# Side-chain swaps in an antibody Fv against a DUF6527 family protein

The target is a DUF6527 family protein from Pseudomonadota, possibly a single domain of it: MQWLLRWFQQLFGIIPKHRLFRCEEVPESLDLYTLYVVGSGGCYWLAVMVCPCGCGDLIQLSLASNGHPRWVVDEGVRRAASLHPSIHRTAGCRSHFFLKQGKVIWCRD

The starting Fv, with its heavy chain (HC) and light chain (LC) each numbered sequentially: VH: QVQLVQSGAEVKKPGASVKVSCKASGYDFEHYVIHWVRQAPGQRLEWMGWIQLKVAATRYSQKFQDRVTITRDTSTTTAYMELSSLRSEDTAVYYCALGDTGSDVGFLTIWGQGTMVTVSS VL: DIVMTQSPDSLAVSLGERATINCKSSQSLEPPWDDRNSLAWYQQKPGQPPNLLIYWASNRASGVPDRFSGSGSGTDFTLTISSLQAEDVAVYYCHQNLGGYGTFGGGTKVEIK

Predicted structure:
Amino acid sequence: MQWLLRWFQQLFGIIPKHRLFRCEEVPESLDLYTLYVVGSGGCYWLAVMVCPCGCGDLIQLSLASNGHPRWVVDEGVRRAASLHPSIHRTAGCRSHFFLKQGKVIWCRD
Amino acid sequence: QVQLVQSGAEVKKPGASVKVSCKASGYDFEHYVIHWVRQAPGQRLEWMGWIQLKVAATRYSQKFQDRVTITRDTSTTTAYMELSSLRSEDTAVYYCALGDTGSDVGFLTIWGQGTMVTVSS
Amino acid sequence: DIVMTQSPDSLAVSLGERATINCKSSQSLEPPWDDRNSLAWYQQKPGQPPNLLIYWASNRASGVPDRFSGSGSGTDFTLTISSLQAEDVAVYYCHQNLGGYGTFGGGTKVEIK
């Protein structure tokens, strides 16, 4: 069964639903498929995730209101993670995707 | 300029565990994703898993996930691969490898020298 | 797992002649976000680790001579050595990395005829 599940993931691009986790600092160890939102007292400045393409690279996104570029996070039911705008990596894997309600939605260049 | 230096050869009995180290040297080590790949004599290469050194995020091959653990020590810039419940078919050369940061994702440009692990009764 | 099938298993080629190695994947290696195929070619000499030759199916890695070229897309890929040199005697492996779950082909041994 595990072989079929992984094969479906590779064939159809199915990625586990990303969940949002709020923290005061980036944890020493990150889980895959988790969006870490870093800050305190309702003020959040950084989002961190492992690239969902499978390359293992770390994605760090500014949430600061005076940042450029800047992202906005939203938490849905069961901590489903959303980000706006899309993430478009300009080097390496060049992944381009939206994160909407925990789902990675790939964009083709 | 970036180098991966692995620990020395090991001889183990069936049922034992082995822990192979891979020390990275050079720049920007926190961006490295270290892959582990093995090769039994006369056989093809087999990918085992990877670790992101900064945040210890891991991914494992389905074949090995129940027996392999990949860890790291940021203070020494070292990745470790531990394979448990060894069998004779685990006799192989074990490599660590990485792609250059930011350009060659999952394409392994730098390889360690390899560590021979022999499993025999 | 994506199965990678190489052909031939071995190949003997005269110096200066063209060597052609084929690799077939059990499914397309084009990711959903990019038209570049997640396919690499490695060269391995006895007693040495593999050495990357080609990435994204057709891009030569740094320091790789122009006689090495990669082509193909989807499920069918080719490594070509346009003018075989003595130092090109090695085993060649294709490798896919789609979704971060890599698999290698069985290898093709290239020798001087």
């Amino acid at each position: 069964m595990q072989w079929l599940l992984r094969w479906f993931q590779q064939l159809f691009g199915i990625i586990p639903k990303h969940r949002l986790f709020r923290c005061e600092e980036v944890p020493e160890s990150l889980d895959l498929y988790t969006l870490y939102v870093v800050g305190s007292g309702g003020c959040y400045w950084l989002a961190v995730m492992v690239c969902p393409c499978g390359c293992g690279d770390l994605i760090q996104l500014s949430l600061a209101s005076n940042g450029h570029p800047r992202w906005v996070v939203d938490e849905g039911v069961r901590r489903a993670a959303s980000l706006h705008p899309s993430i478009h990596r300009t080097a390496g894997c060049r992944s381009h995707f939206f994160l909407k309600q925990g789902k990675v939605i790939w964009c083709r260049d | 300029q970036v180098q991966l230096v692995q620990s020395g050869a090991e001889v183990k009995k069936p049922g034992a565990s082995v822990k192979v180290s891979c020390k990275a040297s050079g720049y920007d080590f926190e961006h490295y994703v270290i892959h582990w790949v093995r090769q039994a004599p006369g056989q093809r290469l087999e990918w085992m898993g990877w670790i992101q050194l900064k945040v210890a995020a891991t991914r494992y091959s389905q074949k090995f996930q129940d027996r392999v653990t990949i860890t790291r020590d940021t203070s020494t810039t070292t990745a470790y691969m531990e394979l448990s419940s060894l069998r004779s078919e685990d006799t192989a050369v074990y490599y660590c490898a990485l792609g250059d940061t930011g350009s060659d994702v999952g394409f392994l440009t730098i390889w360690g020298q390899g560590t021979m692990v022999t499993v025999s009764s | 797992d994506i199965v990678m099938t190489q052909s031939p298993d071995s190949l003997a080629v005269s110096l200066g002649e063209r060597a052609t190695i084929n690799c077939k994947s059990s499914q397309s290696l084009e990711p959903p976000w990019d038209d570049r195929n997640s396919l690499a070619w490695y060269q391995q000499k006895p007693g040495q680790p593999p050495n990357l030759l080609i990435y994204w199916a057709s891009n030569r890695a740094s320091g790789v001579p122009d006689r090495f070229s990669g082509s193909g897309s989807g499920t069918d890929f080719t490594l070509t050595i346009s003018s075989l040199q003595a130092e090109d005697v090695a085993v060649y492996y294709c490798h896919q990395n789609l979704g971060g779950y890599g698999t290698f082909g069985g290898g093709t041994k290239v020798e001087i005829k």

Nothing here was measured in the lab; all structures and effects on binding are model predictions.

1. The first candidate swaps S to H at HC position 103, in CDR-H3, and P to W at LC position 31, in CDR-L1. It is predicted to weaken binding relative to the starting Fv, which remains the reference, the best design so far. HC H103 only grazes target G92, as the serine did. LC W31 keeps the backbone hydrogen bond to target R108 and adds packing against target C93. Elsewhere, HC T101 gains a hydrogen bond to target D57, but HC W50 and LC R36 lose theirs to the backbone of target G54 and G92, respectively. The bulkier rings may disturb their neighbors, though neither swap can be blamed individually.

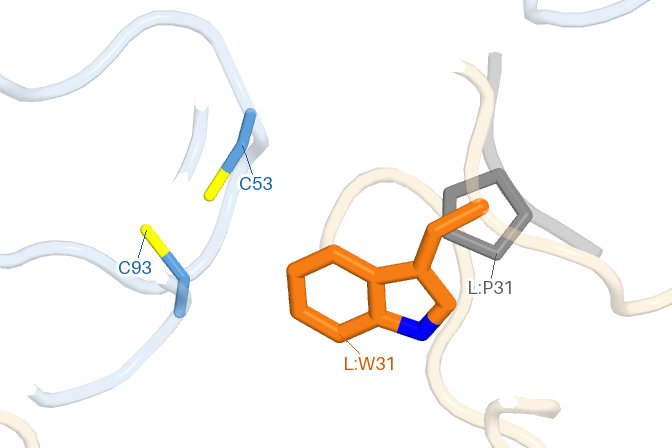
The P to W swap at LC 31, with the old side chain in gray, the new one in orange, and target C53 and C93 in blue. These views use one predicted model apiece and draw its polar contacts as dashes; the description keeps to bonds found in a majority of the models.

2. Swapping D to S at LC position 34, in CDR-L1, is predicted to strengthen binding. The hydrogen bond to target R108 comes from this residue's backbone, so it survives. The differences appear in CDR-H3: HC T101 now rests against target C55 and hydrogen bonds to target D57, and HC D104 forms a salt bridge with target R94. HC V105 loses its packing on target C55, and HC W50 its bond to target G54. Removing a negative charge may let the loops settle more favorably, although the local contacts do not show how. This candidate becomes the reference.

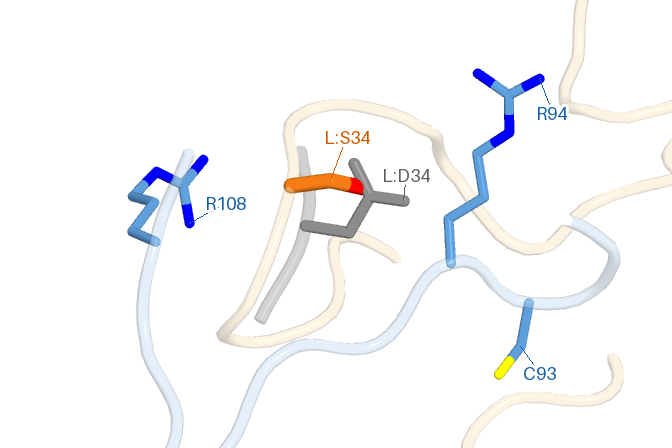
The D to S swap at LC 34, shown with target C93, R94 and R108.

3. Swapping G to N at LC position 99, in CDR-L3, leaves the score essentially unchanged. The glycine sits loosely beside target C53 and G54. The asparagine also brushes target Q10, but its amide finds no hydrogen-bond partner on the target, and LC W33 loses a backbone bond to target D109. There seems to be room here but little to grip, and the reference keeps its glycine.

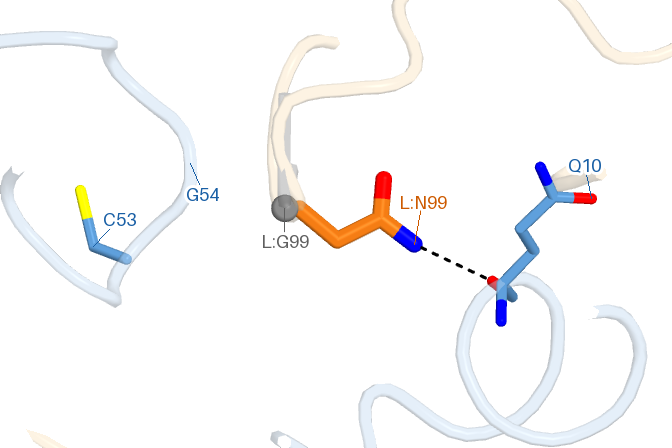
The G to N swap at LC 99, shown with target Q10, C53 and G54.

4. The next candidate swaps S to H at LC position 34, and the calculation rates it level with the reference. The backbone hydrogen bond to target R108 gives way to faint contacts with target R94, R108 and D109. That particular bond therefore appears dispensable, but the imidazole ring offers no advantage, so serine stays.

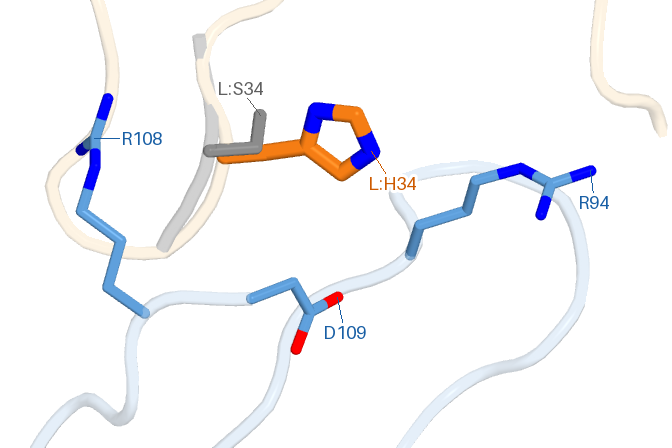
The S to H swap at LC 34, shown with target R94, R108 and D109.

5. Two HC swaps, K to Q at position 54 in CDR-H2 and D to E at position 104 in CDR-H3, together give a predicted loss. HC Q54 packs against target L58, which the lysine only skimmed along with target E28. HC D104 had a salt bridge with target R94 and a hydrogen bond to the backbone of target G92, while the longer glutamate holds no lasting contact despite having the same charge. HC W50 regains its bond to target G54, and LC W56 packs against target R94. The cost could lie in the glutamate's fit or in removing a positive charge near target E28; the pairing leaves this open. Both swaps are dropped.

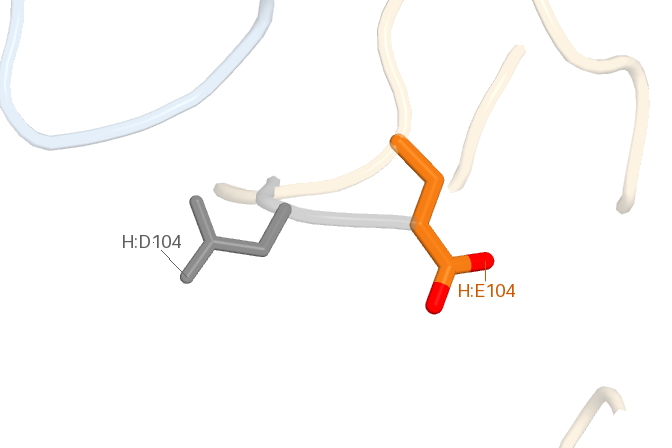
The D to E swap at HC 104, with the old binder laid onto the new pose and no target residue close enough to draw.

6. Two swaps in CDR-H3, G to L at HC position 99 and G to S at HC position 102, are predicted to stabilize the complex. HC L99 lightly touches target C55, where the glycine made no consistent contact. HC S102 grazes target A91, while its predecessor grazed both target A91 and G92. Such faint contacts hardly explain the result. Glycine gives a backbone unusual freedom, so replacing it may help hold the loop in its bound shape. Neither swap earns the credit alone, and both enter the new reference.

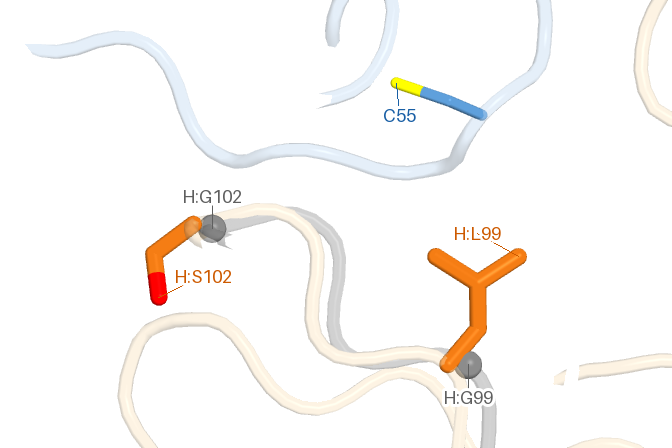
The G to S swap at HC 102 and the G to L swap at HC 99, shown with target C55.

7. Swapping D to Y at HC position 104 and Y to F at LC position 101, in CDR-L3, makes no clear difference to predicted binding. HC Y104 trades the salt bridge with target R94 for packing against it, as aromatic rings often do with arginine. LC F101 lies against the helical target residues R6 and Q10 just as the tyrosine did, suggesting that the ring makes this contact without needing the hydroxyl. HC A57 loses its packing on target V50. The reference stands.

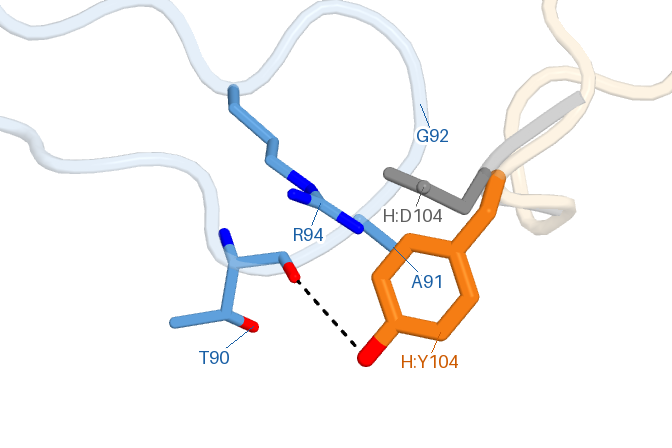
The D to Y swap at HC 104, shown with target T90, A91, G92 and R94.

8. This candidate swaps E to T at HC position 30, in CDR-H1, and Q to R at HC position 52, in CDR-H2. By the score, it ties with the reference. The shorter threonine loses the hydrogen bond to target Q60. The arginine packs against target G56 and L58, which the glutamine only brushed, and hydrogen bonds to the backbone of target G56. Backbone pairing with target L30 passes from HC V55 to HC A56, which also pairs with target E28, while HC A57 and T101 lose their packing on target V50 and C55. Gains and losses plausibly cancel, and neither swap is kept.

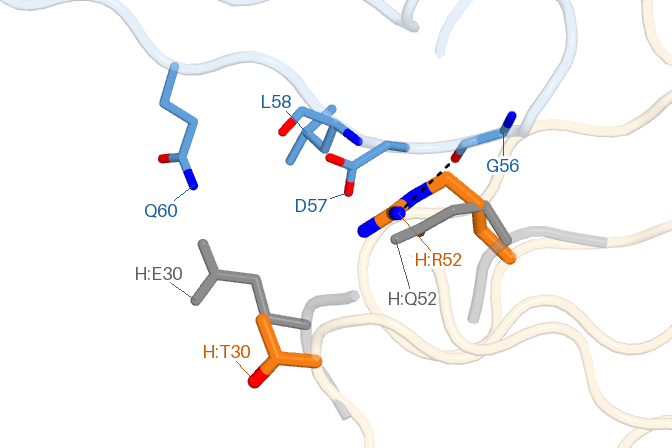
The Q to R swap at HC 52 and the E to T swap at HC 30, shown with target G56, D57, L58 and Q60.

9. Swapping L to F at HC position 99 is neutral in the calculation. The larger ring turns a light touch on target C55 into real packing, but HC S103 loses its backbone hydrogen bond with target G92. The position seems to accept either hydrophobic side chain, with the extra bulk perhaps nudging the rest of the loop. Leucine is retained.

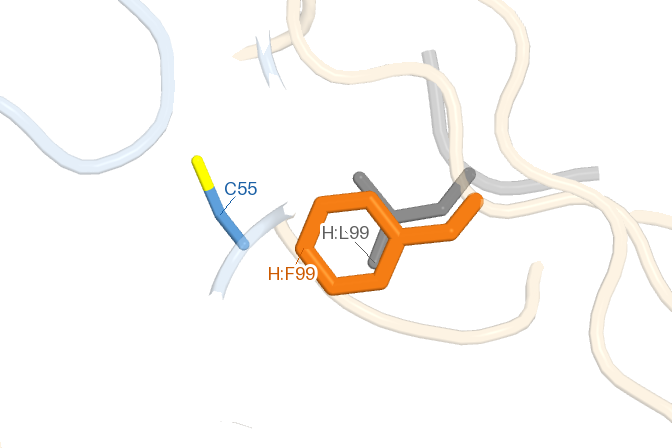
The L to F swap at HC 99, shown with target C55.

10. Swapping Q to N at HC position 52 and E to Q at LC position 30, in CDR-L1, brings neither a predicted gain nor a loss. HC N52 replaces loose contact with target G56 and L58 by a hydrogen bond to the backbone of target G56. LC Q30, lacking the negative charge, gives up the salt bridge and merely grazes target R108. These effects may offset each other, or both may be small. The reference is unchanged.

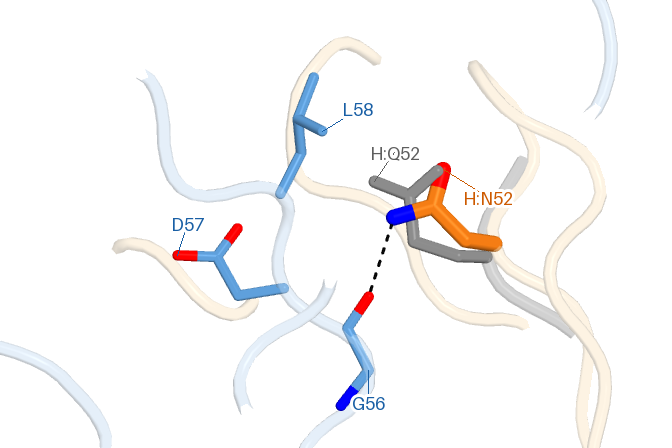
The Q to N swap at HC 52, shown with target G56, D57 and L58.

11. Swapping D to S at HC position 104 leaves predicted binding about where it was. The salt bridge with target R94 disappears, and the serine only skims target G92. Since this swap comes alone, it suggests that the bridge adds little, perhaps because charged groups pair almost as well with water. It also makes the lost bridge an unlikely sole explanation for candidate 5. Aspartate stays.

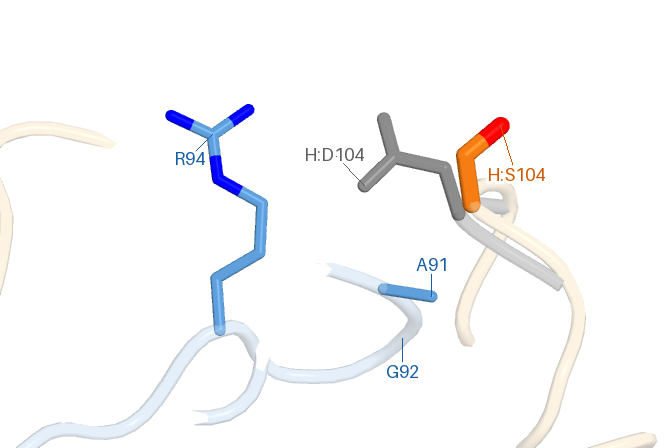
The D to S swap at HC 104, shown with target A91, G92 and R94.

12. Swapping H to L at HC position 31, in CDR-H1, and R to F at LC position 36, in CDR-L1, is strongly disfavored by the calculation. The leucine cannot replace the histidine's hydrogen bond to target D57 and falls out of contact. The phenylalanine still packs against target R94 and removes the closeness of like charges there, but it cannot donate the arginine's hydrogen bonds to the backbone of target G92 and C93. Contacts from HC E30 to target Q60, HC T101 to target C55 and HC S103 to target G92 also vanish. Stripping polar anchors from both chains probably loosens the wider interface, though each swap's share is unknown. Both are discarded.

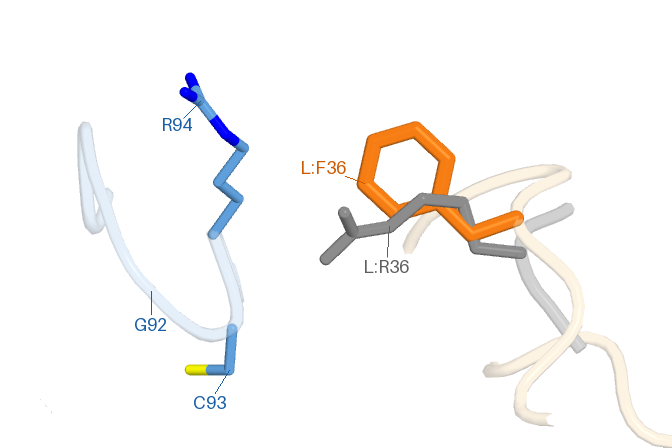
The R to F swap at LC 36, shown with target G92, C93 and R94.

13. Swapping S to Y at LC position 34 scores on a par with the reference. The ring packs against target R94 and D109 in place of the backbone bond to target R108, and HC S103 loses its bond with target G92. Histidine and tyrosine have each matched serine here, so the earlier predicted gain may owe more to removing aspartate, near the acidic target D109, than to serine itself. Serine is kept.

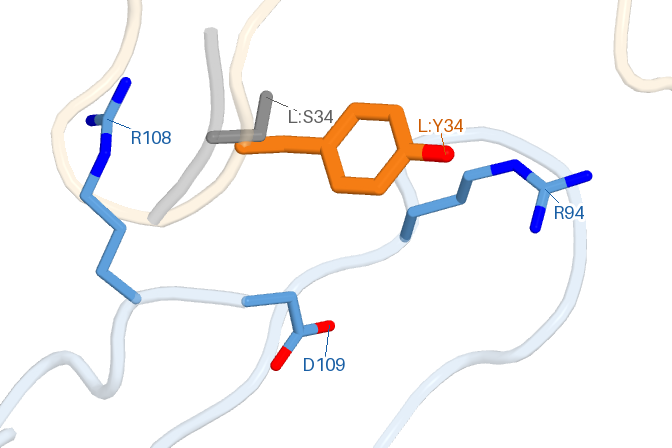
The S to Y swap at LC 34, shown with target R94, R108 and D109.

14. Two CDR-L1 swaps, P to L at LC position 32 and R to N at LC position 36, are predicted to destabilize the complex. The leucine packs against target W106 as the proline did, but the backbone hydrogen bond to target R108 is gone, possibly because proline was shaping the loop. The short asparagine loses the arginine's bonds to target G92 and C93 and its packing on target R94. HC Q62 picks up a contact with target W3. Both candidates that remove LC R36 fare worse, which points to its importance, although each carries a second swap. The reference holds.

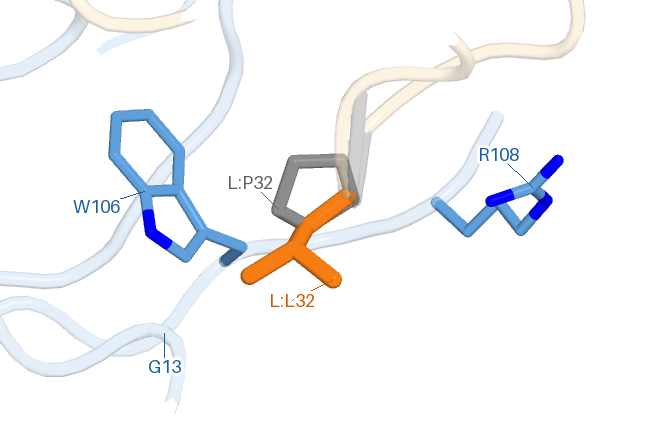
The P to L swap at LC 32, shown with target G13, W106 and R108.

The best design is candidate 6, which carries D to S at LC 34, G to L at HC 99 and G to S at HC 102. It is far superior to the start by the score, and its interface is modelled with confidence.

Its sequence is: VH: QVQLVQSGAEVKKPGASVKVSCKASGYDFEHYVIHWVRQAPGQRLEWMGWIQLKVAATRYSQKFQDRVTITRDTSTTTAYMELSSLRSEDTAVYYCALLDTSSDVGFLTIWGQGTMVTVSS VL: DIVMTQSPDSLAVSLGERATINCKSSQSLEPPWSDRNSLAWYQQKPGQPPNLLIYWASNRASGVPDRFSGSGSGTDFTLTISSLQAEDVAVYYCHQNLGGYGTFGGGTKVEIK

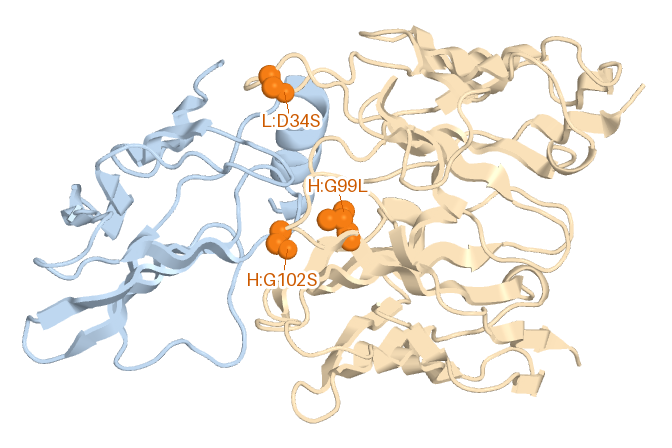
The whole final complex, with the target in pale blue, the binder in pale orange, and side chains that differ from the start as orange spheres.

Against this target, the predictions favor a CDR-L1 that grips the stretch from target G92 to S95, together with target W106 and R108. That appears to call for a long hydrogen-bond donor at LC 36, where arginine reaches the target backbone despite the nearby positive charge, and for the prolines at LC 31 and 32. LC W33, never swapped, lays a large ring against target C53, S95 and W106. LC 34 does well with an uncharged side chain, small or large.

On the HC side, the predictions favor polar partners for target D57, supplied by H31 and T101, and a hydrophobic residue at position 99 together with serine at 102. HC W50 and V55, also untested, cover target G56, L30 and L58. HC 104 accepts aspartate, serine or tyrosine, so its salt bridge looks optional.

The calculations argue against aspartate at LC 34, and against the paired swaps that replace the CDR-L1 prolines or LC R36, remove the polar group at HC 31, or combine HC Q54 with E104. Extra bulk or a new contact brings no reliable predicted gain, especially when existing hydrogen bonds to the target backbone are lost along the way.